# Fitting a Helical Minibinder to a Nudix Hydrolase Surface

How can a small protein hold a surface that is partly acidic and partly greasy? On this Nudix hydrolase domain-containing protein, a glutamate-rich helix lies beside strands that offer nonpolar side chains and exposed backbone. A binder must cover the nonpolar parts while compensating the polar groups it takes away from water.

Target sequence: MQKIRAKAVCLFRNDGKILLAEGYDPIKDEHYVLPLGGGIEFGESSQAAAEREVQEEISAATSDFSLLGVSENIFSCNGKPGHEIVFVYEARFQDELLYQQDIIHGIETNGVPIVTRWFDIDLLRSGEINFYPHGIVDMI

Starting binder, 72 residues: SLLEELDDIFDGLFKALRKANRDKLNLIQKYAPPKEQEKKIEELAEMARYVVKQMEDLKDALEARIIELENQ

Co-folded model of the target and the binder:
């Protein structure tokens, strides 16, 4: 059943860098990066979803949310159509020690461990890194 | 519907897997020697990817069978 999904993601800035999760697509043999976040649940605001997802993914409390924009993603993945509306937030970690860590480990919604790292914003803008969703690059 | 019930069952299974793997990650970070943590985390990730793929494949197969039977 095809449906439009609403998602919320969150960017964390650190001295010209942002925190992104690393992924690998074995079918395309491609490495990629994406912000923390996930689906908005029924009855949940997009800001609450961003906060909840970051807490669930890397066990980090957040504050100072600001909405940067909304990105529309219409795509095909594994022969199936996808349609997402993505609310893009910026926020801060309450634990300042997280800004000093090169790697922050987490678990995504399906239960797979993930690695997050700080990525240089200028490098992300260059297009040399597969940064998803594509519309976010104009908001960083 | 039967497809909705299947989704609910797998949602519960994925939540249980997430909790188990969260607990394992926490134990590695708390108790494993620092020099071994990255290797142990990668071993956990490899097993998690395998289990997730098996669960997704099973869910897809069951969905396809249900749809087939309902169209008969």
């Amino acid at each position: 059943m095809q449906k439009i999904r609403a998602k919320a993601v969150c960017l964390f800035r650190n001295d010209g860098k942002i925190l992104l999760a690393e992924g690998y697509d074995p079918i395309k043999d491609e490495h990629y990066v994406l912000p923390l976040g996930g689906g908005i649940e029924f009855g949940e605001s997009s800001q609450a979803a961003a906060e909840r997802e970051v807490q669930e993914e890397i066990s980090a409390a957040t504050s100072d949310f600001s909405l940067l924009g909304v990105s529309e993603n219409i795509f095909s993945c594994n022969g199936k159509p996808g349609h997402e509306i993505v609310f893009v937030y910026e926020a801060r970690f309450q634990d300042e020690l997280l800004y000093q860590q090169d790697i922050i480990h987490g678990i995504e919604t399906n239960g797979v461990p993930i690695v997050t790292r700080w990525f240089d914003i200028d490098l992300l803008r260059s297009g040399e890194i597969n940064f998803y969703p594509h519309g976010i690059v104009d908001m960083i | 519907s039967l497809l909705e019930e299947l989704d609910d069952i797998f949602d519960g299974l994925f939540k249980a897997l997430r909790k188990a793997n969260r607990d394992k990650l926490n134990l590695i970070q708390k108790y494993a020697p620092p020099k071994e943590q990255e290797k142990k985390i990668e071993e956990l990730a490899e097993m998690a990817r395998y289990v997730v793929k098996q669960m997704e494949d099973l869910k897809d197969a069951l969905e396809a069978r249900i749809i087939e039977l309902e169209n008969q």

All structures and binding effects described here are computed, not measured.

The binder uses two helices. From the first, R18 forms a salt bridge with target E56, N21 and R22 hydrogen-bond to target backbone, and L25 lies along target H105, G106 and I107. From the second, I41 meets target H105, while L44, A45, A48, R49 and V52 cover target V112 and P113.

Each variant is built from, and compared with, the best design so far, called the template. Mutations always refer to the binder.

## 1. R18L+E56A

By the model, this variant is less likely to bind. Leucine cannot reproduce R18's salt bridge to target E56, while the binder's own E56, on the second helix, only grazed target N110. The lost charge is thus the likelier cause, though the new complex is too uncertain to inspect.

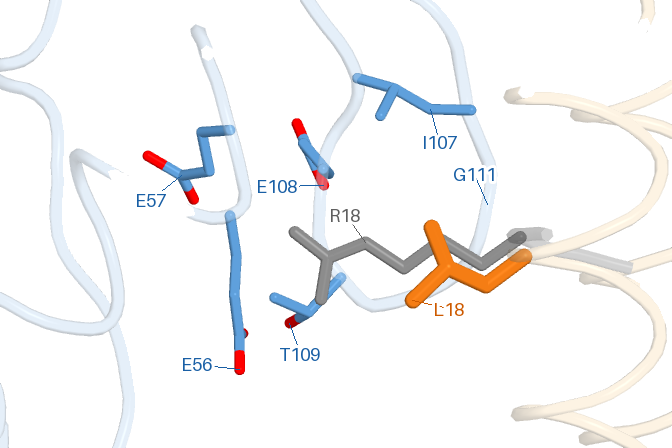
R18L near target E56, T109 and G111, with the old side chain gray, the new one orange and target residues blue. Throughout, dashed lines are the polar contacts of just the one model drawn; the description keeps to bonds found in a majority of the models.

## 2. R18L+R22M

The pair is predicted to be very harmful. Besides the salt bridge at position 18, it removes R22's hydrogen bonds to target S59 and to the backbone of target E56 and E57. Neither new side chain can donate a hydrogen bond, which may explain why no reliable binding geometry emerges.

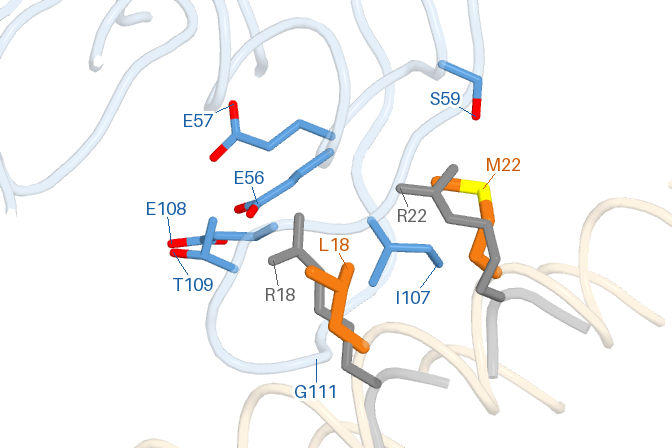
R18L+R22M near target E56, E57, S59 and I107.

## 3. R18L+R22E+A48G

This variant underperforms badly in silico, and its placement is unresolved. Both arginines go, and a negative charge is introduced facing the target's acidic helix, where repulsion is plausible. Glycine also removes the methyl group that touched target V112 and tends to destabilize helices.

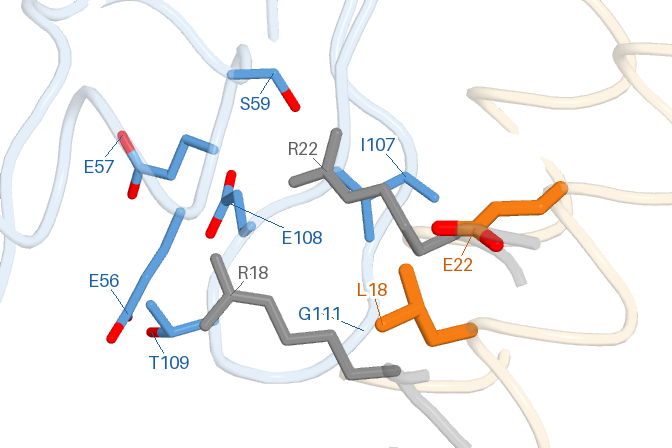
R18L+R22E near target E56, E57, S59 and I107.

## 4. R18N+A45W

The model finds binding much less likely. Asparagine is polar, but neutral and far shorter than the arginine that reached target E56. Tryptophan may be too bulky where A45 rested against target P113. Without a dependable structure, neither explanation can be checked.

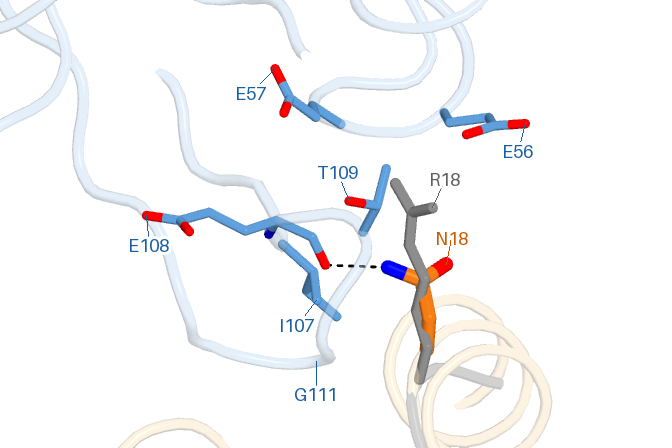
R18N near target E56, T109 and G111.

## 5. I41F+V52A

These mutations are predicted to be helpful, and the variant becomes the template. On the second helix, I41 reached only target H105, whereas the broader phenylalanine ring also covers target P113, I114 and V115. A52 keeps target N110 but releases V112.

The first helix adjusts too. L17 now meets target G111, while R18 leaves that residue for target I107 and a hydrogen bond to the E108 backbone. The gain could come from the ring, from the smaller residue letting the binder settle, or from both.

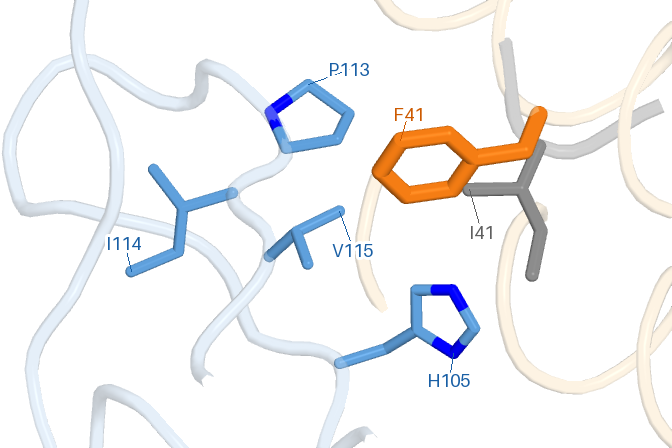
I41F beside target H105, P113, I114 and V115.

## 6. R18L+N21F

In silico, this variant falls far below the template. R18 had been bridging target E53 and E56 and bonding to the backbone of target I107 and E108, while N21 bonded to that of G111. The model cannot place the variant with confidence, perhaps because nonpolar replacements leave those groups unsatisfied.

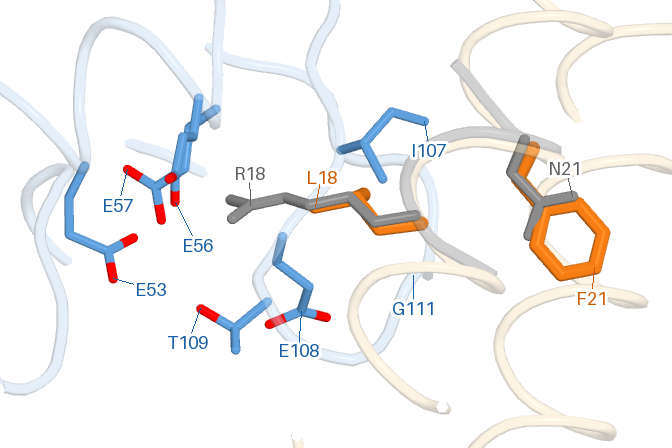
R18L+N21F laid onto the earlier design's pose, near target E53, E56, I107, E108 and G111.

## 7. L17H+N21M

A large drop in the predicted likelihood of binding follows. H17 touches target G111 as leucine did, but M21 trades the hydrogen bond to that glycine's backbone for contact with target I107. Binder D60 also loses its salt bridge to target K80. Although R18 regains contact with target G111, added packing seems a poor substitute for these polar links.

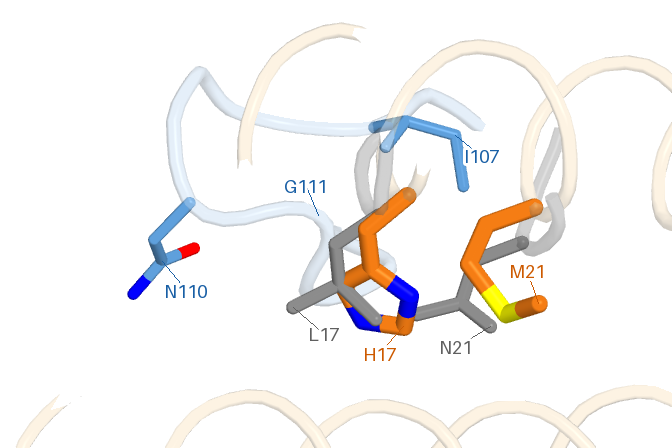
L17H+N21M beside target I107, N110 and G111.

## 8. L44M+E56N

This combination underperforms in silico. Methionine meets target P113 just as leucine did, and binder position 56 goes from brushing target N110 to having no lasting contact. Such small differences do not explain the decline.

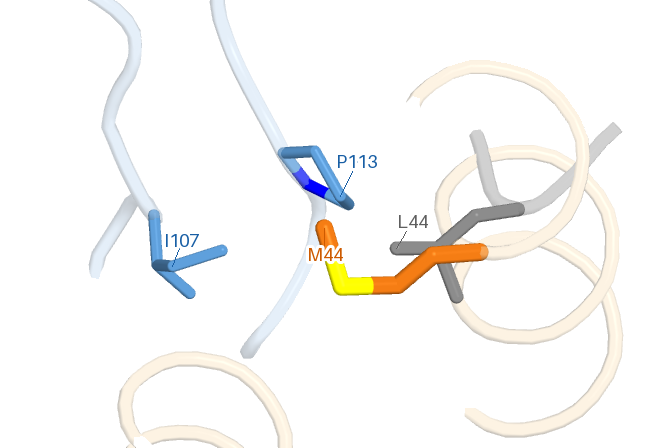
L44M beside target I107 and P113.

## 9. R18Q+F41I

The variant is less likely to bind, by the model. Glutamine preserves the hydrogen bonds to the target I107 and E108 backbone but, being neutral, loses the salt bridges to target E53 and E56. I41 retreats to target H105 alone, and R22 loses its bond to the target E57 backbone. Any of these losses could contribute.

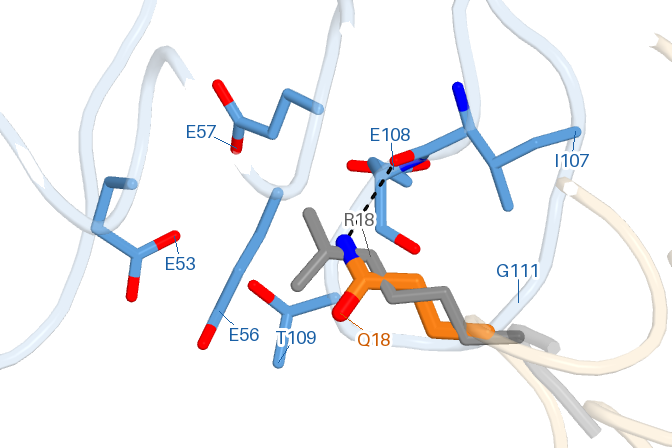
R18Q near target E53, E56, I107 and E108.

## 10. R22L+A45V+A52K

Together these are predicted to be severely harmful, with no trustworthy arrangement of the complex. Leucine removes R22's hydrogen bonds to the end of the target's acidic helix. Valine and lysine add bulk where alanines sat against target P113 and N110, so crowding along the second helix is another possible cause.

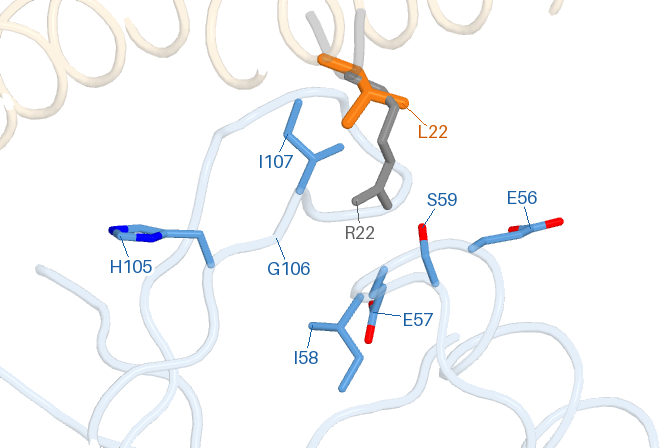
R22L near target E56, E57, S59 and I107.

## 11. R18Q+A52I

Here the model judges binding far less likely. Q18 bonds to the backbone of target E56 and I107 but forms no salt bridges. I52 shifts from target N110 to G111 and V112, while F41 loses target I114, L44 loses target P113, and R22 loses its bond to the target E56 backbone. These scattered losses suggest that the larger residue at 52 may push the binder out of position.

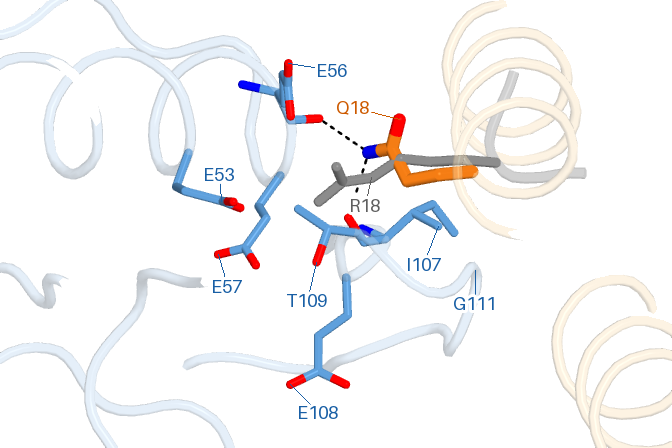
R18Q near target E56, I107, E108 and T109.

## 12. L17F+F41I

This variant outperforms the template in silico and replaces it. F17 lies against target G111, where the absence of a side chain can leave room for a flat ring. I41 again touches only target H105, but binder Q29 now joins it there, and R18 adds target G111.

F41I also appeared in variant 9, with the opposite outcome. That points toward F17 as the useful change, although it is not tested alone, and shows that a ring at 41 is dispensable in this setting.

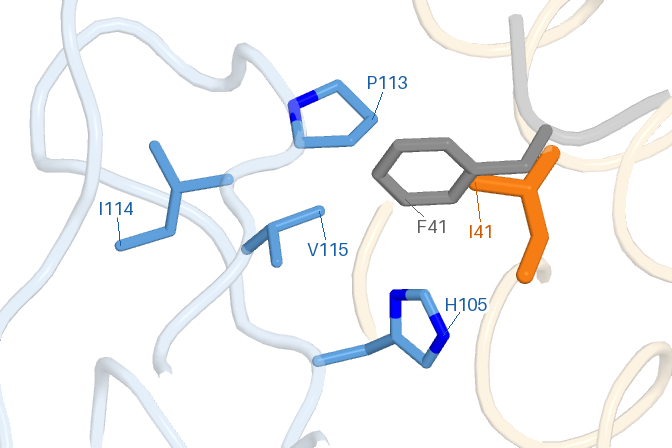
F41I beside target H105, P113, I114 and V115.

## 13. R18A+L25Q+A48V

The predicted harm is large, and the binder's position becomes uncertain. Alanine erases R18's backbone hydrogen bonds and its salt bridges, which now include target E57 as well as E53 and E56. Glutamine makes L25's contact along target H105 to I107 more polar, and valine may crowd target V112. The three effects cannot be separated.

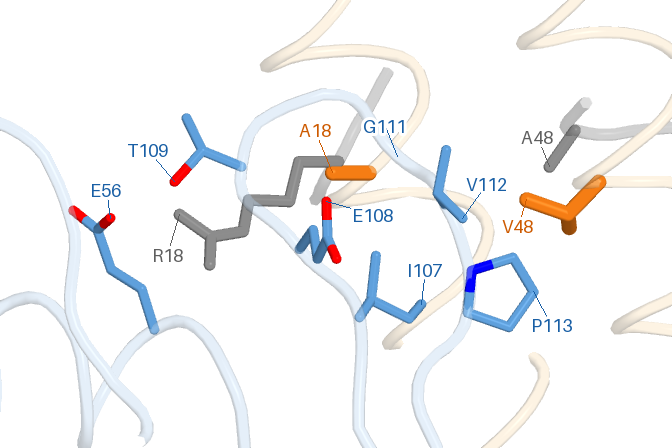
R18A+A48V near target E56, I107, E108, V112 and P113.

## 14. E4D+R18Q+R22M

By the model, this variant is more likely to bind, and it becomes the template. D4 forms a salt bridge with target K3, where E4 had no stable partner. Q18 gives up the salt bridges but retains a hydrogen bond to the target I107 backbone. M22 drops arginine's bond to the target E56 backbone and nestles among target E57, I58, G106 and I107.

Methionine's flexible, nonpolar chain plausibly suits this niche between helix and strand. Yet R22M fared poorly alongside L18, as did R18Q in both variants that kept R22. The two may work together, one supplying a hydrogen bond and the other packing, though D4 could also account for some of the gain.

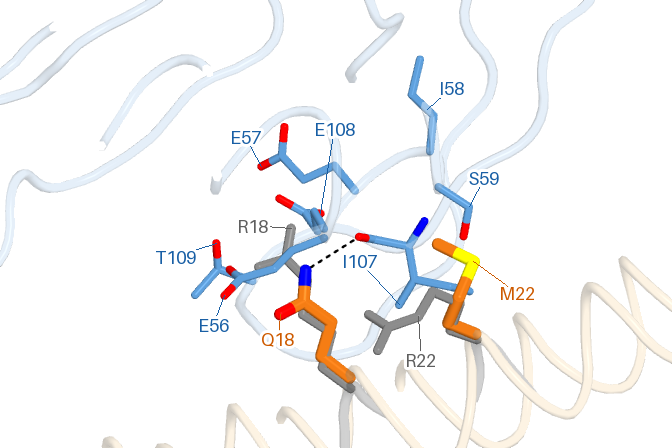
R18Q+R22M beside target E57, I58, I107 and E108.

## 15. N21S+K35E

These changes are predicted to be harmless but bring no clear benefit, so the template stays. Serine's hydroxyl preserves the hydrogen bond to the target G111 backbone, and the residue still touches target I107. Position 35 has no persistent target contact with either charge.

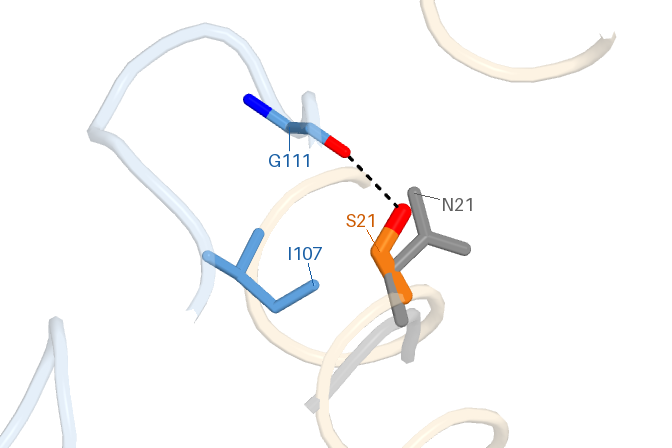
N21S beside target I107 and G111.

## 16. K15M+Q18R+N21G

The variant underperforms by a wide margin in silico and yields no credible docking. Methionine removes K15's salt bridges to target E41 and E56, along with its possible repulsion from target R52. Glycine forfeits the side-chain bond to target G111 and may loosen the first helix. Restoring arginine at 18 does not make up for these changes, if it helps here at all.

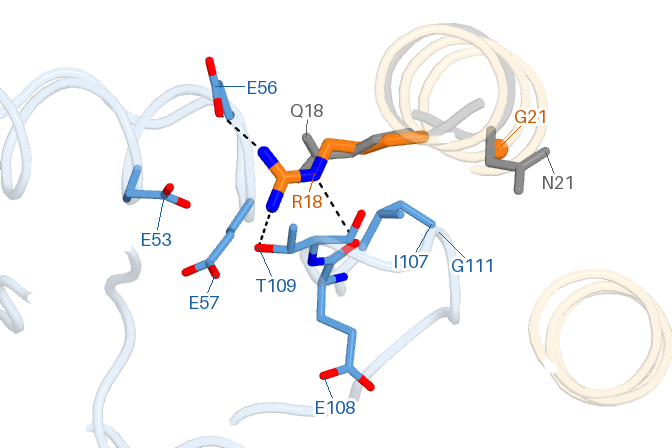
Q18R+N21G near target E53, E56, I107 and G111.

## What this target wants from a binder

The best design is variant 14, which carries E4D, L17F, R18Q, R22M and V52A. It is predicted to be far more likely to bind than the starting design, and its interface is modelled with confidence.

Final sequence: SLLDELDDIFDGLFKAFQKANMDKLNLIQKYAPPKEQEKKIEELAEMARYVAKQMEDLKDALEARIIELENQ

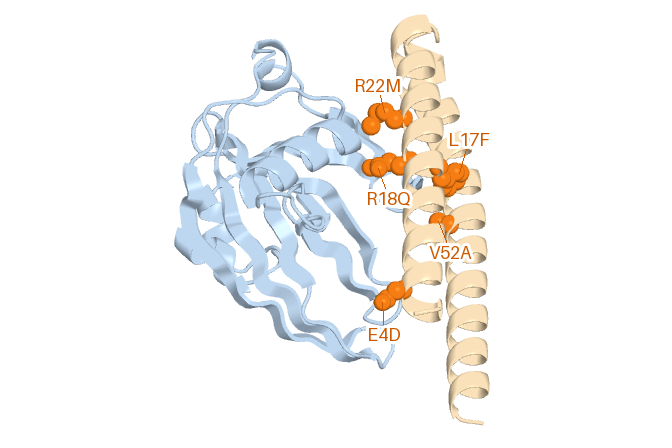
The final complex, with the target pale blue, the binder pale orange and side chains that differ from the start as orange spheres.

The predictions favor a first helix that combines backbone hydrogen bonding with nonpolar packing. Position 18 suits a long donor aimed at the target strand around I107: arginine or, in the company of M22 and D4, glutamine. Position 21 suits a small donor, asparagine or serine, for target G111. Around them, F17 covers that glycine, while M22 and L25 flank target I107.

On the second helix, the predictions favor isoleucine or phenylalanine at 41, leucine at 44, and alanines at 45, 48 and 52. At the edges, the best design pairs D4 and D7 with target K3, K15 with target E41 and E56, and D60 with target K80.

The changes to avoid are nonpolar or short residues at 18, loss of the donor at 21, and added bulk at 45, 48 or 52. Each was tried only alongside other mutations, so these are patterns across the predictions rather than isolated effects.